The target is hydroxyacylglutathione hydrolase from Legionella pneumophila.

Target sequence: MTILPISAFSDNYIWTFIDKIAGVLDCVDPGEAGPIIRFAQSNQLTLRTILLTHHHYDHIGGVDLLIKQWPSCKVYGPIDERINNVTHPIKQGQSVQVGSLHFHILFNPGHTSTHISYYEPQQGWLFCGDTLFSAGCGRVFDGTIEELHESLLLFKKLPRNTKVFCAHEYTLQNLKFAHTVEPCNSSVINYMQQILKQPSPCTLPSNIDLELSINPFLRTDKEQVKQYALSHGANSSDSLDVFKVLRNQKNSFK

Starting minibinder sequence: MERFRRADPSDFDEVYAAMRRRFAGLSEAPNFDAKFRQALEYLFNRDGDFSVDEFEALLRRFLGR

In silico complex, binder last:
């Protein structure tokens, strides 16, 4: 089984699983149908499964055309009235089998009120949509900052070798902010340099181990991050208070 | 080119109202209100400012135009 990113819009990735023996593909958050249709036709593959993390259009915008092309495609997604054509609404504690893959469903609100993630523990794969990014995290729309903080704490506890397949190519922008939070963090500095030298535009997947070394939103317990937050108005050095300041500062970061 | 700051959700409503006034003439498309909001949410997801031209291009793409 092969995973690859199919680009959509300016910076989205549609994470796609290919089983050439079965002649099928599955995908996560297909915000556009065209890229998936072209790929499937060029490789003589049938779309079997769509996995949706949340309702934003850049994650669901391709679903209607895709299921018109492949009416037998199963569409998994959160319980959310804003998402049309979910055939299999799912929630925390349920599982989804996709070929040989066995996904555990994680409820991860914050970015949105109903956001879910797909975790496959045998492969060590996490599809986390817009909740966690490399070196960053999602903004709060119709969820809450408290929920987003708790959602990231859950990801922080996953095995360190867990690969992080997030939905947007925000890594370099996020590292610029991370550098302002921790100017002397050599992991941040080195990773920025590595990305700038690499010819590939795709920095993903990440992994939990890397994110623990570079992502200020997973480093609220580190002295440098606490000091940044206190100097920018945090009420205390408690993780939530630090997290709130980080998200607020990043919201206005140039 | 006019630029809009991105911040917390309270900035979203202010920018939404301003952009709705600016693009009132495009409202005839199916699901316009939902796609308009979704286009603005997309741009609010990123860091940095965005231009009216970026928003219009994205909105037209979401509308299929």
């Amino acid at each position: 089984m092969t995973i690859l990113p199919i680009s959509a819009f300016s910076d989205n990735y549609i994470w796609t699983f290919i089983d050439k023996i079965a002649g099928v593909l599955d995908c996560v958050d297909p915000g556009e149908a065209g890229p998936i249709i072209r790929f499937a036709q060029s490789n003589q593959l049938t779309l079997r499964t769509i996995l949706l993390t949340h309702h934003h259009y850049d994650h669901i915008g391709g679903v209607d055309l895709l299921i018109k092309q492949w009416p037998s495609c199963k569409v998994y997604g959160p319980i959310d009235e804003r998402i049309n054509n979910v055939t299999h609404p799912i929630k925390q504690g349920q599982s989804v089998q996709v070929g040989s893959l066995h996904f555990h469903i994680l409820f991860n609100p914050g970015h949105t009120s109903t956001h879910i993630s797909y975790y496959e523990p045998q492969q060590g794969w996490l599809f986390c949509g817009d909740t966690l990014f490399s070196a960053g995290c999602g903004r709060v729309f119709d969820g809450t900052i408290e929920e987003l903080h708790e959602s990231l704490l859950l990801f922080k506890k996953l095995p360190r070798n867990t690969k992080v397949f997030c939905a947007h190519e925000y890594t370099l922008q996020n590292l610029k902010f991370a550098h302002t939070v921790e100017p002397c963090n050599s992991s941040v500095i080195n990773y920025m340099q590595q990305i700038l030298k690499q010819p590939s535009p795709c920095t993903l997947p990440s992994n939990i181990d890397l994110e623990l070394s570079i992502n200020p939103f997973l480093r609220t317990d580190k002295e440098q991050v606490k000091q940044y937050a206190l100097s920018h108005g945090a009420n205390s050095s408690d993780s939530l208070d630090v997290f709130k300041v980080l998200r607020n500062q990043k919201n206005s970061f140039k | 080119m006019e630029r809009f700051r991105r911040a917390d959700p309270s900035d979203f409503d202010e920018v939404y109202a301003a952009m709705r006034r600016r693009f009132a003439g495009l409202s005839e498309a199916p699901n316009f209100d939902a796609k308009f909001r979704q286009a603005l949410e997309y741009l609010f997801n990123r860091d940095g400012d965005f231009s009216v031209d970026e928003f219009e291009a994205l909105l037209r793409r979401f509308l299929g135009r």

Every structure and outcome described here is a computed prediction, and none rests on a binding measurement.

## Variant 1: Glu41Met

Changing Glu41 to methionine in helix 2 of the binder makes predicted affinity fall. The glutamate rests against target Phe141, and the methionine keeps that contact while also reaching target His56, so the contacts do not explain the loss. The starting design remains the template, the best design so far and the basis for the next change.

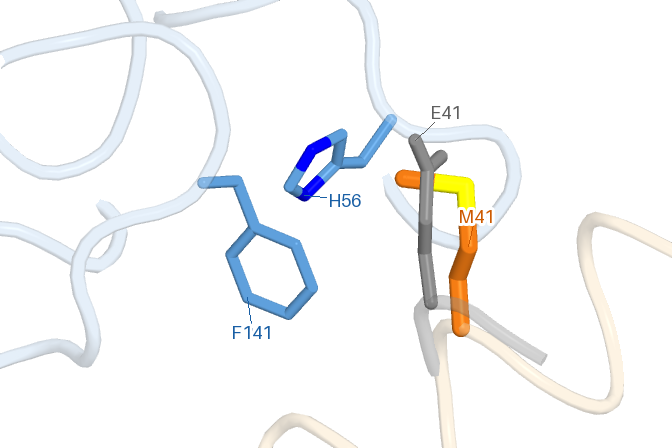
Glu41Met beside target His56 and Phe141, with the old side chain in gray, the new one in orange and target residues in blue. Here and below, any dashes link polar atoms that lie close in one sampled model; some don't hold up in repeat predictions, and the text doesn't count them.

## Variant 2: Tyr42Leu

With Tyr42Leu, also in helix 2, predicted affinity falls steeply. The tyrosine lies against target Phe9 and Asp58 and forms hydrogen bonds with target Asp11, Asn12 and the backbone of Ser10. The variant cannot be placed reliably on the target, plausibly because leucine has neither the ring nor the hydroxyl to serve this partly aromatic, partly polar site.

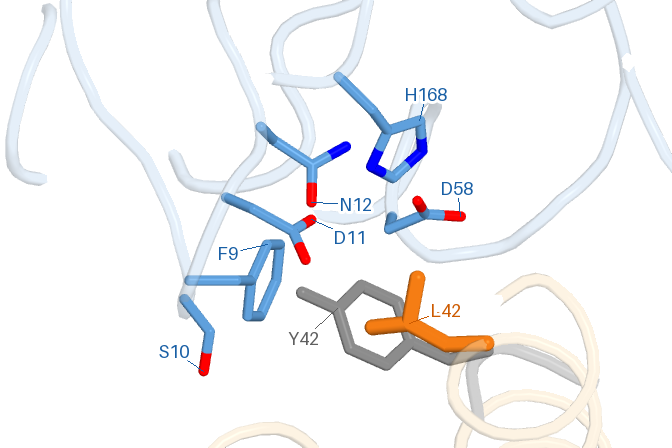
Tyr42Leu among target Phe9, Ser10, Asp11, Asn12 and Asp58.

## Variant 3: Ala17Arg, Ala29Gly and Phe62Ile

Ala17Arg in helix 1, Ala29Gly in a loop and Phe62Ile in helix 3 together bring a large fall in predicted affinity. Neither alanine has a steady contact with the target, whereas binder Phe62 sits against target Phe9 and Tyr57. No dependable binding mode emerges. Loss of the ring is the natural suspect, although this variant does not separate the changes.

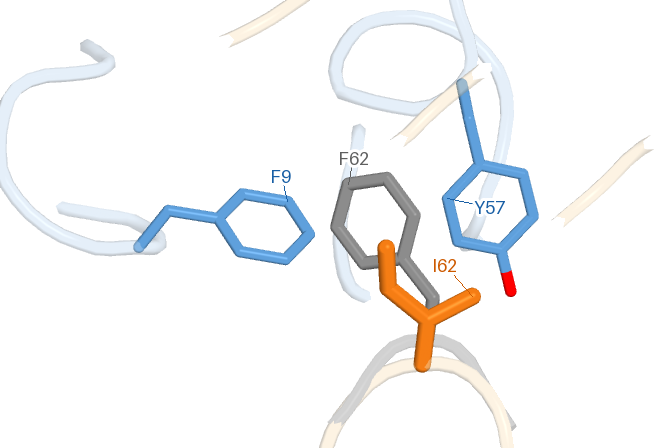
Phe62Ile near target Phe9 and Tyr57, with the variant superimposed on the template's pose.

## Variant 4: Phe62Met

Predicted affinity falls sharply with Phe62Met alone. Methionine is hydrophobic but flexible, and it lacks the flat face that phenylalanine presents to target Phe9 and Tyr57. The modelled complex becomes uncertain, which suggests that hydrophobicity is not enough beside these aromatic residues.

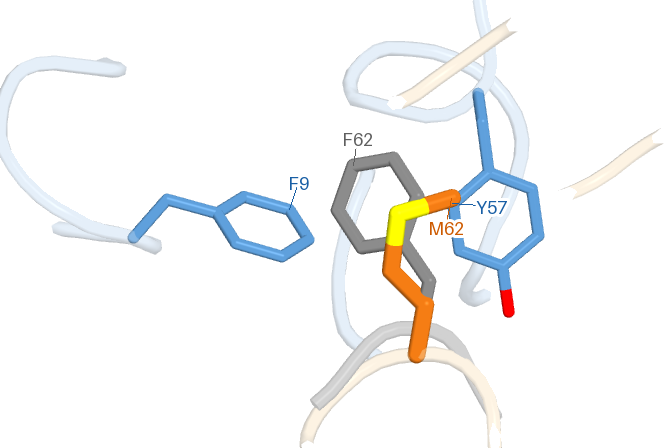
Phe62Met overlaid on the template's pose, beside target Phe9 and Tyr57.

## Variant 5: Arg46Gln

The helix 2 change Arg46Gln causes a large fall in predicted affinity. In the template, Arg46 leans on target Tyr170 while its backbone forms a hydrogen bond with target Arg139. Glutamine could in principle keep a backbone bond, but the variant has no well-defined placement, and the cause is unclear.

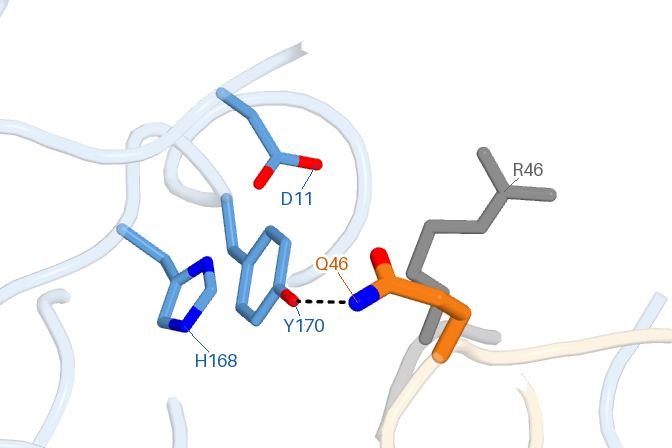
Arg46Gln with target Asp11, His168 and Tyr170.

## Variant 6: Arg46Trp

When the change is Arg46Trp, predicted affinity again falls far below the template's. A large ring might seem a good partner for target Tyr170, yet no convincing complex forms. The rigid indole may be hard to accommodate, though bulk alone would not account for the glutamine result.

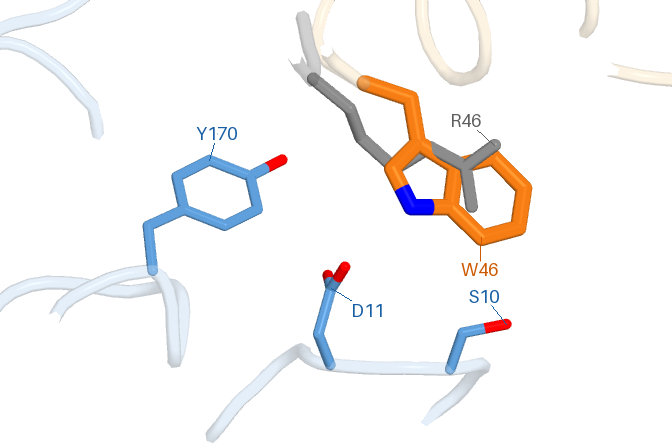
Arg46Trp with target Ser10, Asp11 and Tyr170.

## Variant 7: Phe62Leu

Phe62Leu, in helix 3, produces a steep fall in predicted affinity. Like methionine, leucine leaves the binder without a reliable position on the target. Together these results imply that target Phe9 and Tyr57 favor the size and shape of an aromatic ring over an aliphatic side chain.

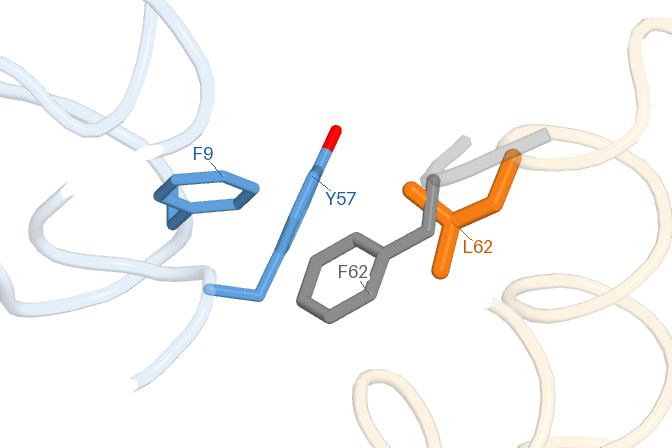
Phe62Leu next to target Phe9 and Tyr57.

## Variant 8: Arg5Thr, Tyr42Phe and Arg46Ser

This variant joins the loop change Arg5Thr to Tyr42Phe and Arg46Ser, and predicted affinity falls greatly. Binder Arg5 only grazes target Ser252, while the other positions lie within the interface. Phenylalanine keeps the ring of binder Tyr42 but has no hydroxyl to offer target Asp11 and Asn12. That loss may matter, but with simultaneous changes and no trustworthy complex, the cause cannot be assigned.

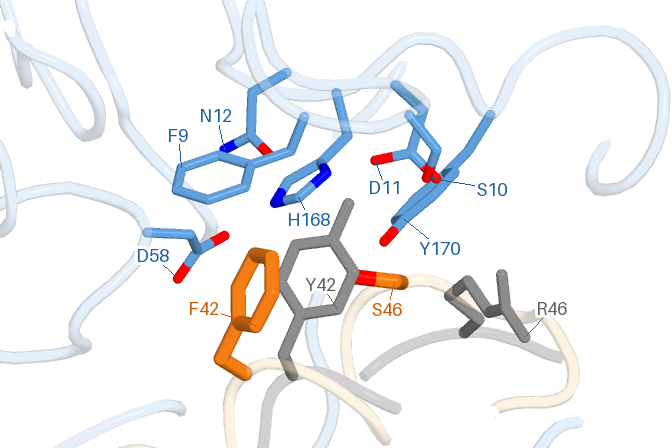
Tyr42Phe and Arg46Ser with target residues including Phe9, Asp11, Asn12 and Tyr170.

## Variant 9: Phe44Leu and Arg46Glu

A large fall in predicted affinity follows Phe44Leu and Arg46Glu, both in helix 2. Binder Phe44 contacts target Phe141, and its backbone bonds to target Arg139. Leucine may fit there less well, and glutamate may be repelled by nearby target Asp11. The variant's placement is too uncertain to confirm either idea.

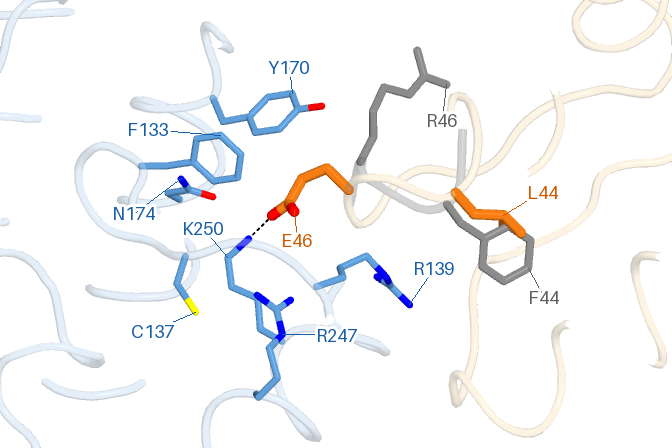
Phe44Leu and Arg46Glu with target residues including Phe133, Arg139, Tyr170 and Lys250.

## Variant 10: Ala7Ser

With Ala7Ser, in the binder's N-terminal loop, predicted affinity rises. The alanine's backbone hydrogen bond to target Arg139 gives way to light contact between the serine and target Asn251 and Ser252. Elsewhere, binder Gln38 and Glu41 settle against target His56, and Gln38 bonds to the backbone of target Tyr57, while binder Arg46 loses its backbone bond to target Arg139.

Because the serine itself touches so little, the benefit may come from a small adjustment of the whole interface. This variant becomes the template.

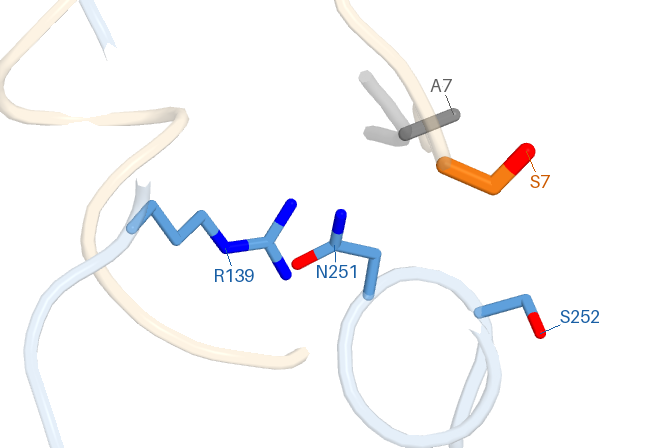
Ala7Ser near target Arg139, Asn251 and Ser252.

## Variant 11: Arg6Thr, Lys35Arg and Phe44Gln

Predicted affinity rises when Arg6Thr in the loop accompanies Lys35Arg and Phe44Gln in helix 2. Binder Thr6 brushes target Arg139 and Asn251 as the arginine did, but no longer puts a positive charge beside Arg139. Binder Arg35 preserves the contact with target Tyr57. Binder Gln44 keeps the backbone bond to target Arg139 and the contact with target Phe141, and now also lies against Arg139.

Binder Asp47 gains a salt bridge with target Arg247 and packing against Lys250, and binder Tyr42 adds a bond to the backbone of target Asp11. Binder Gln38 gives up its recent gains, and Glu41 loses a hydrogen bond to target His56. A better charge match with the basic patch is a plausible explanation, though no change is isolated. All three are carried forward.

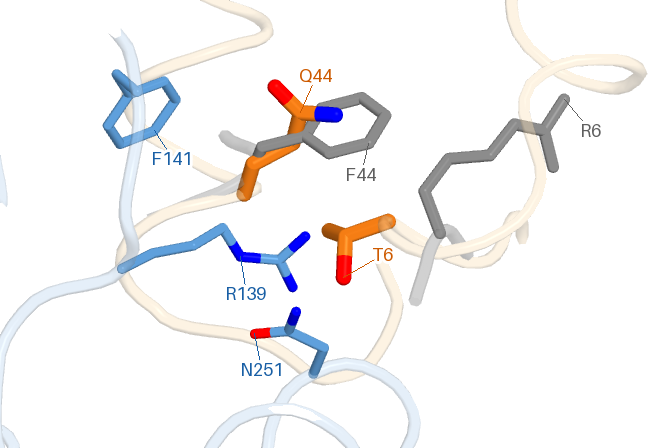
Phe44Gln and Arg6Thr with target Arg139, Phe141 and Asn251.

## Variant 12: Ser7Leu, Asn45Thr and Arg61Trp

Combining Ser7Leu in the loop, Asn45Thr in helix 2 and Arg61Trp in helix 3 makes predicted affinity fall sharply. In the template, Ser7 touches target Ser252, Asn45 bonds to target Asp130 and contacts Phe141, and Arg61 rests on target Phe9 while forming a salt bridge with Glu32. Tryptophan cannot supply that charge, and threonine may not reach the aspartate. No reliable complex is available to show which loss matters most.

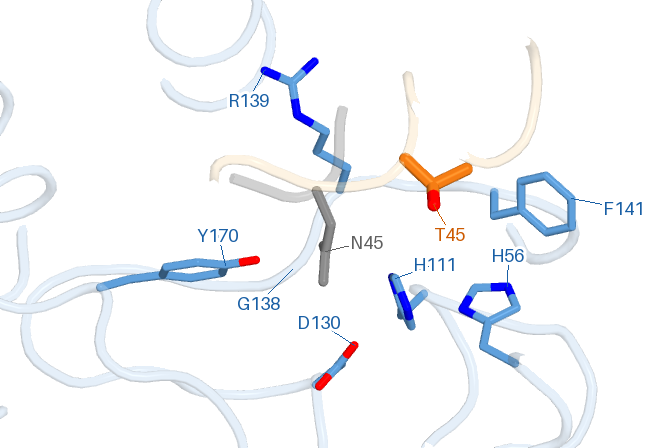
Asn45Thr with target residues including His111, Asp130, Phe141 and Tyr170.

## Variant 13: Asn45Leu

On its own, Asn45Leu gives a large fall in predicted affinity. Leucine resembles asparagine in size but cannot make its hydrogen bond to target Asp130, and the binder no longer finds a clear position. This polar pocket appears to need the amide's hydrogen bonding, a reading also consistent with the threonine variant.

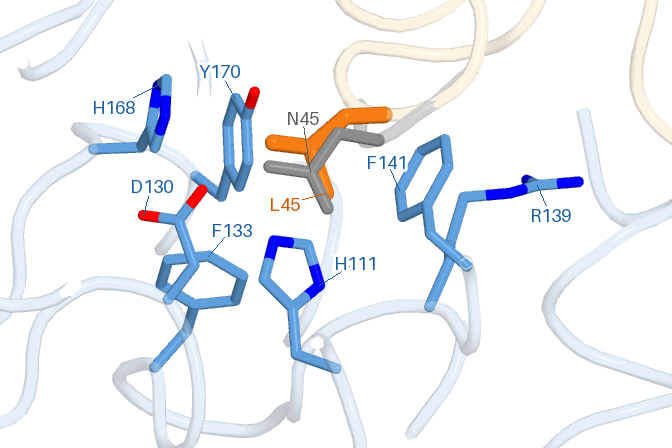
Asn45Leu with target residues including Asp130, Phe141, His168 and Tyr170.

## Variant 14: Arg46Ala and Leu58Ile

Arg46Ala in helix 2 is paired with Leu58Ile in helix 3, and predicted affinity rises. The alanine still meets target Tyr170, although the arginine's backbone bond to target Gln173 disappears. Binder residue 58 exchanges a glancing contact with target Phe9 for one with Ser10. Binder Asn45 regains the starting design's hydrogen bonds to target His168 and Tyr170, and binder Asp47 comes against target Asn251. Packing is lost between binder Tyr42 and target His168, and between binder Asn45 and target Phe141.

Arginine is therefore dispensable at position 46 in this setting. A small, helix-favoring alanine may let its neighbors seat better, but the earlier replacements were made on a different template, and Leu58Ile may contribute. Both changes enter the template.

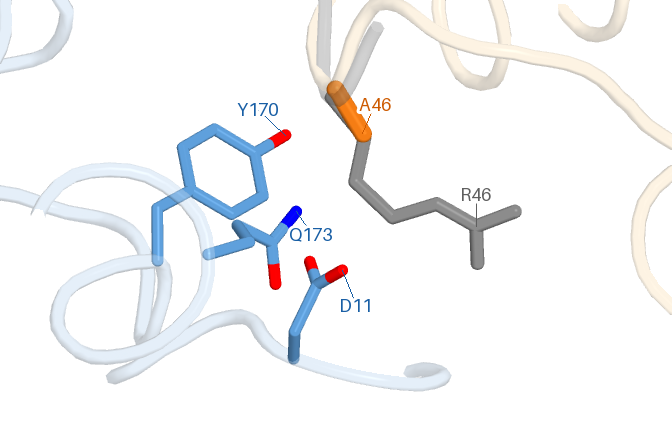
Arg46Ala with target Asp11, Tyr170 and Gln173.

## Variant 15: Tyr42Gln and Phe62Ile

Under Tyr42Gln and Phe62Ile, predicted affinity falls steeply. In the template both rings contact target Phe9 and Asp58, with the phenylalanine also meeting target Tyr57 and the tyrosine bonding to target Ser10, Asp11 and Asn12. Glutamine can form hydrogen bonds, but neither replacement is aromatic, which probably explains why no credible complex emerges. The template is retained.

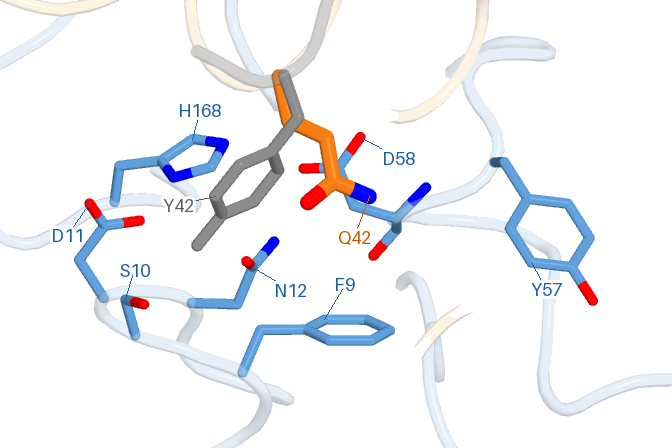
Tyr42Gln superimposed on the template's pose, with target residues including Phe9, Asp11, Asn12 and Asp58.

## The resulting design

The best design is variant 14, whose predicted affinity is far above that of the start. It carries Arg6Thr, Ala7Ser, Lys35Arg, Phe44Gln, Arg46Ala and Leu58Ile.

Final sequence: MERFRTSDPSDFDEVYAAMRRRFAGLSEAPNFDARFRQALEYLQNADGDFSVDEFEAILRRFLGR

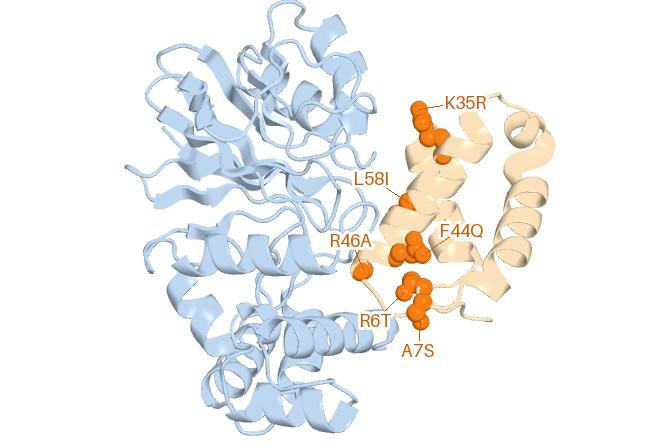
The final complex, with the target in pale blue, the binder in pale orange and side chains that differ from the start as orange spheres.

The predictions favor a binder anchored by Tyr42, Asn45 and Phe62. Position 42 calls for a ring with a hydroxyl, directed at the target segment from Phe9 to Asn12. Position 45 suits a short amide among target Asp130, His168 and Tyr170, and position 62 an aromatic ring against target Phe9 and Tyr57. Around them, binder Asp47 pairs with target Arg139, Arg247 and Lys250, and binder Arg61 with target Glu32, although neither is tested alone.

Serine is favored at binder position 7, while Thr6, Arg35, Gln44, Ala46 and Ile58 are supported only in combination. The changes to avoid, on these predictions, are methionine at 41, glutamine or tryptophan at 46 and, above all, aliphatic substitutes for the anchors at 42, 45 and 62.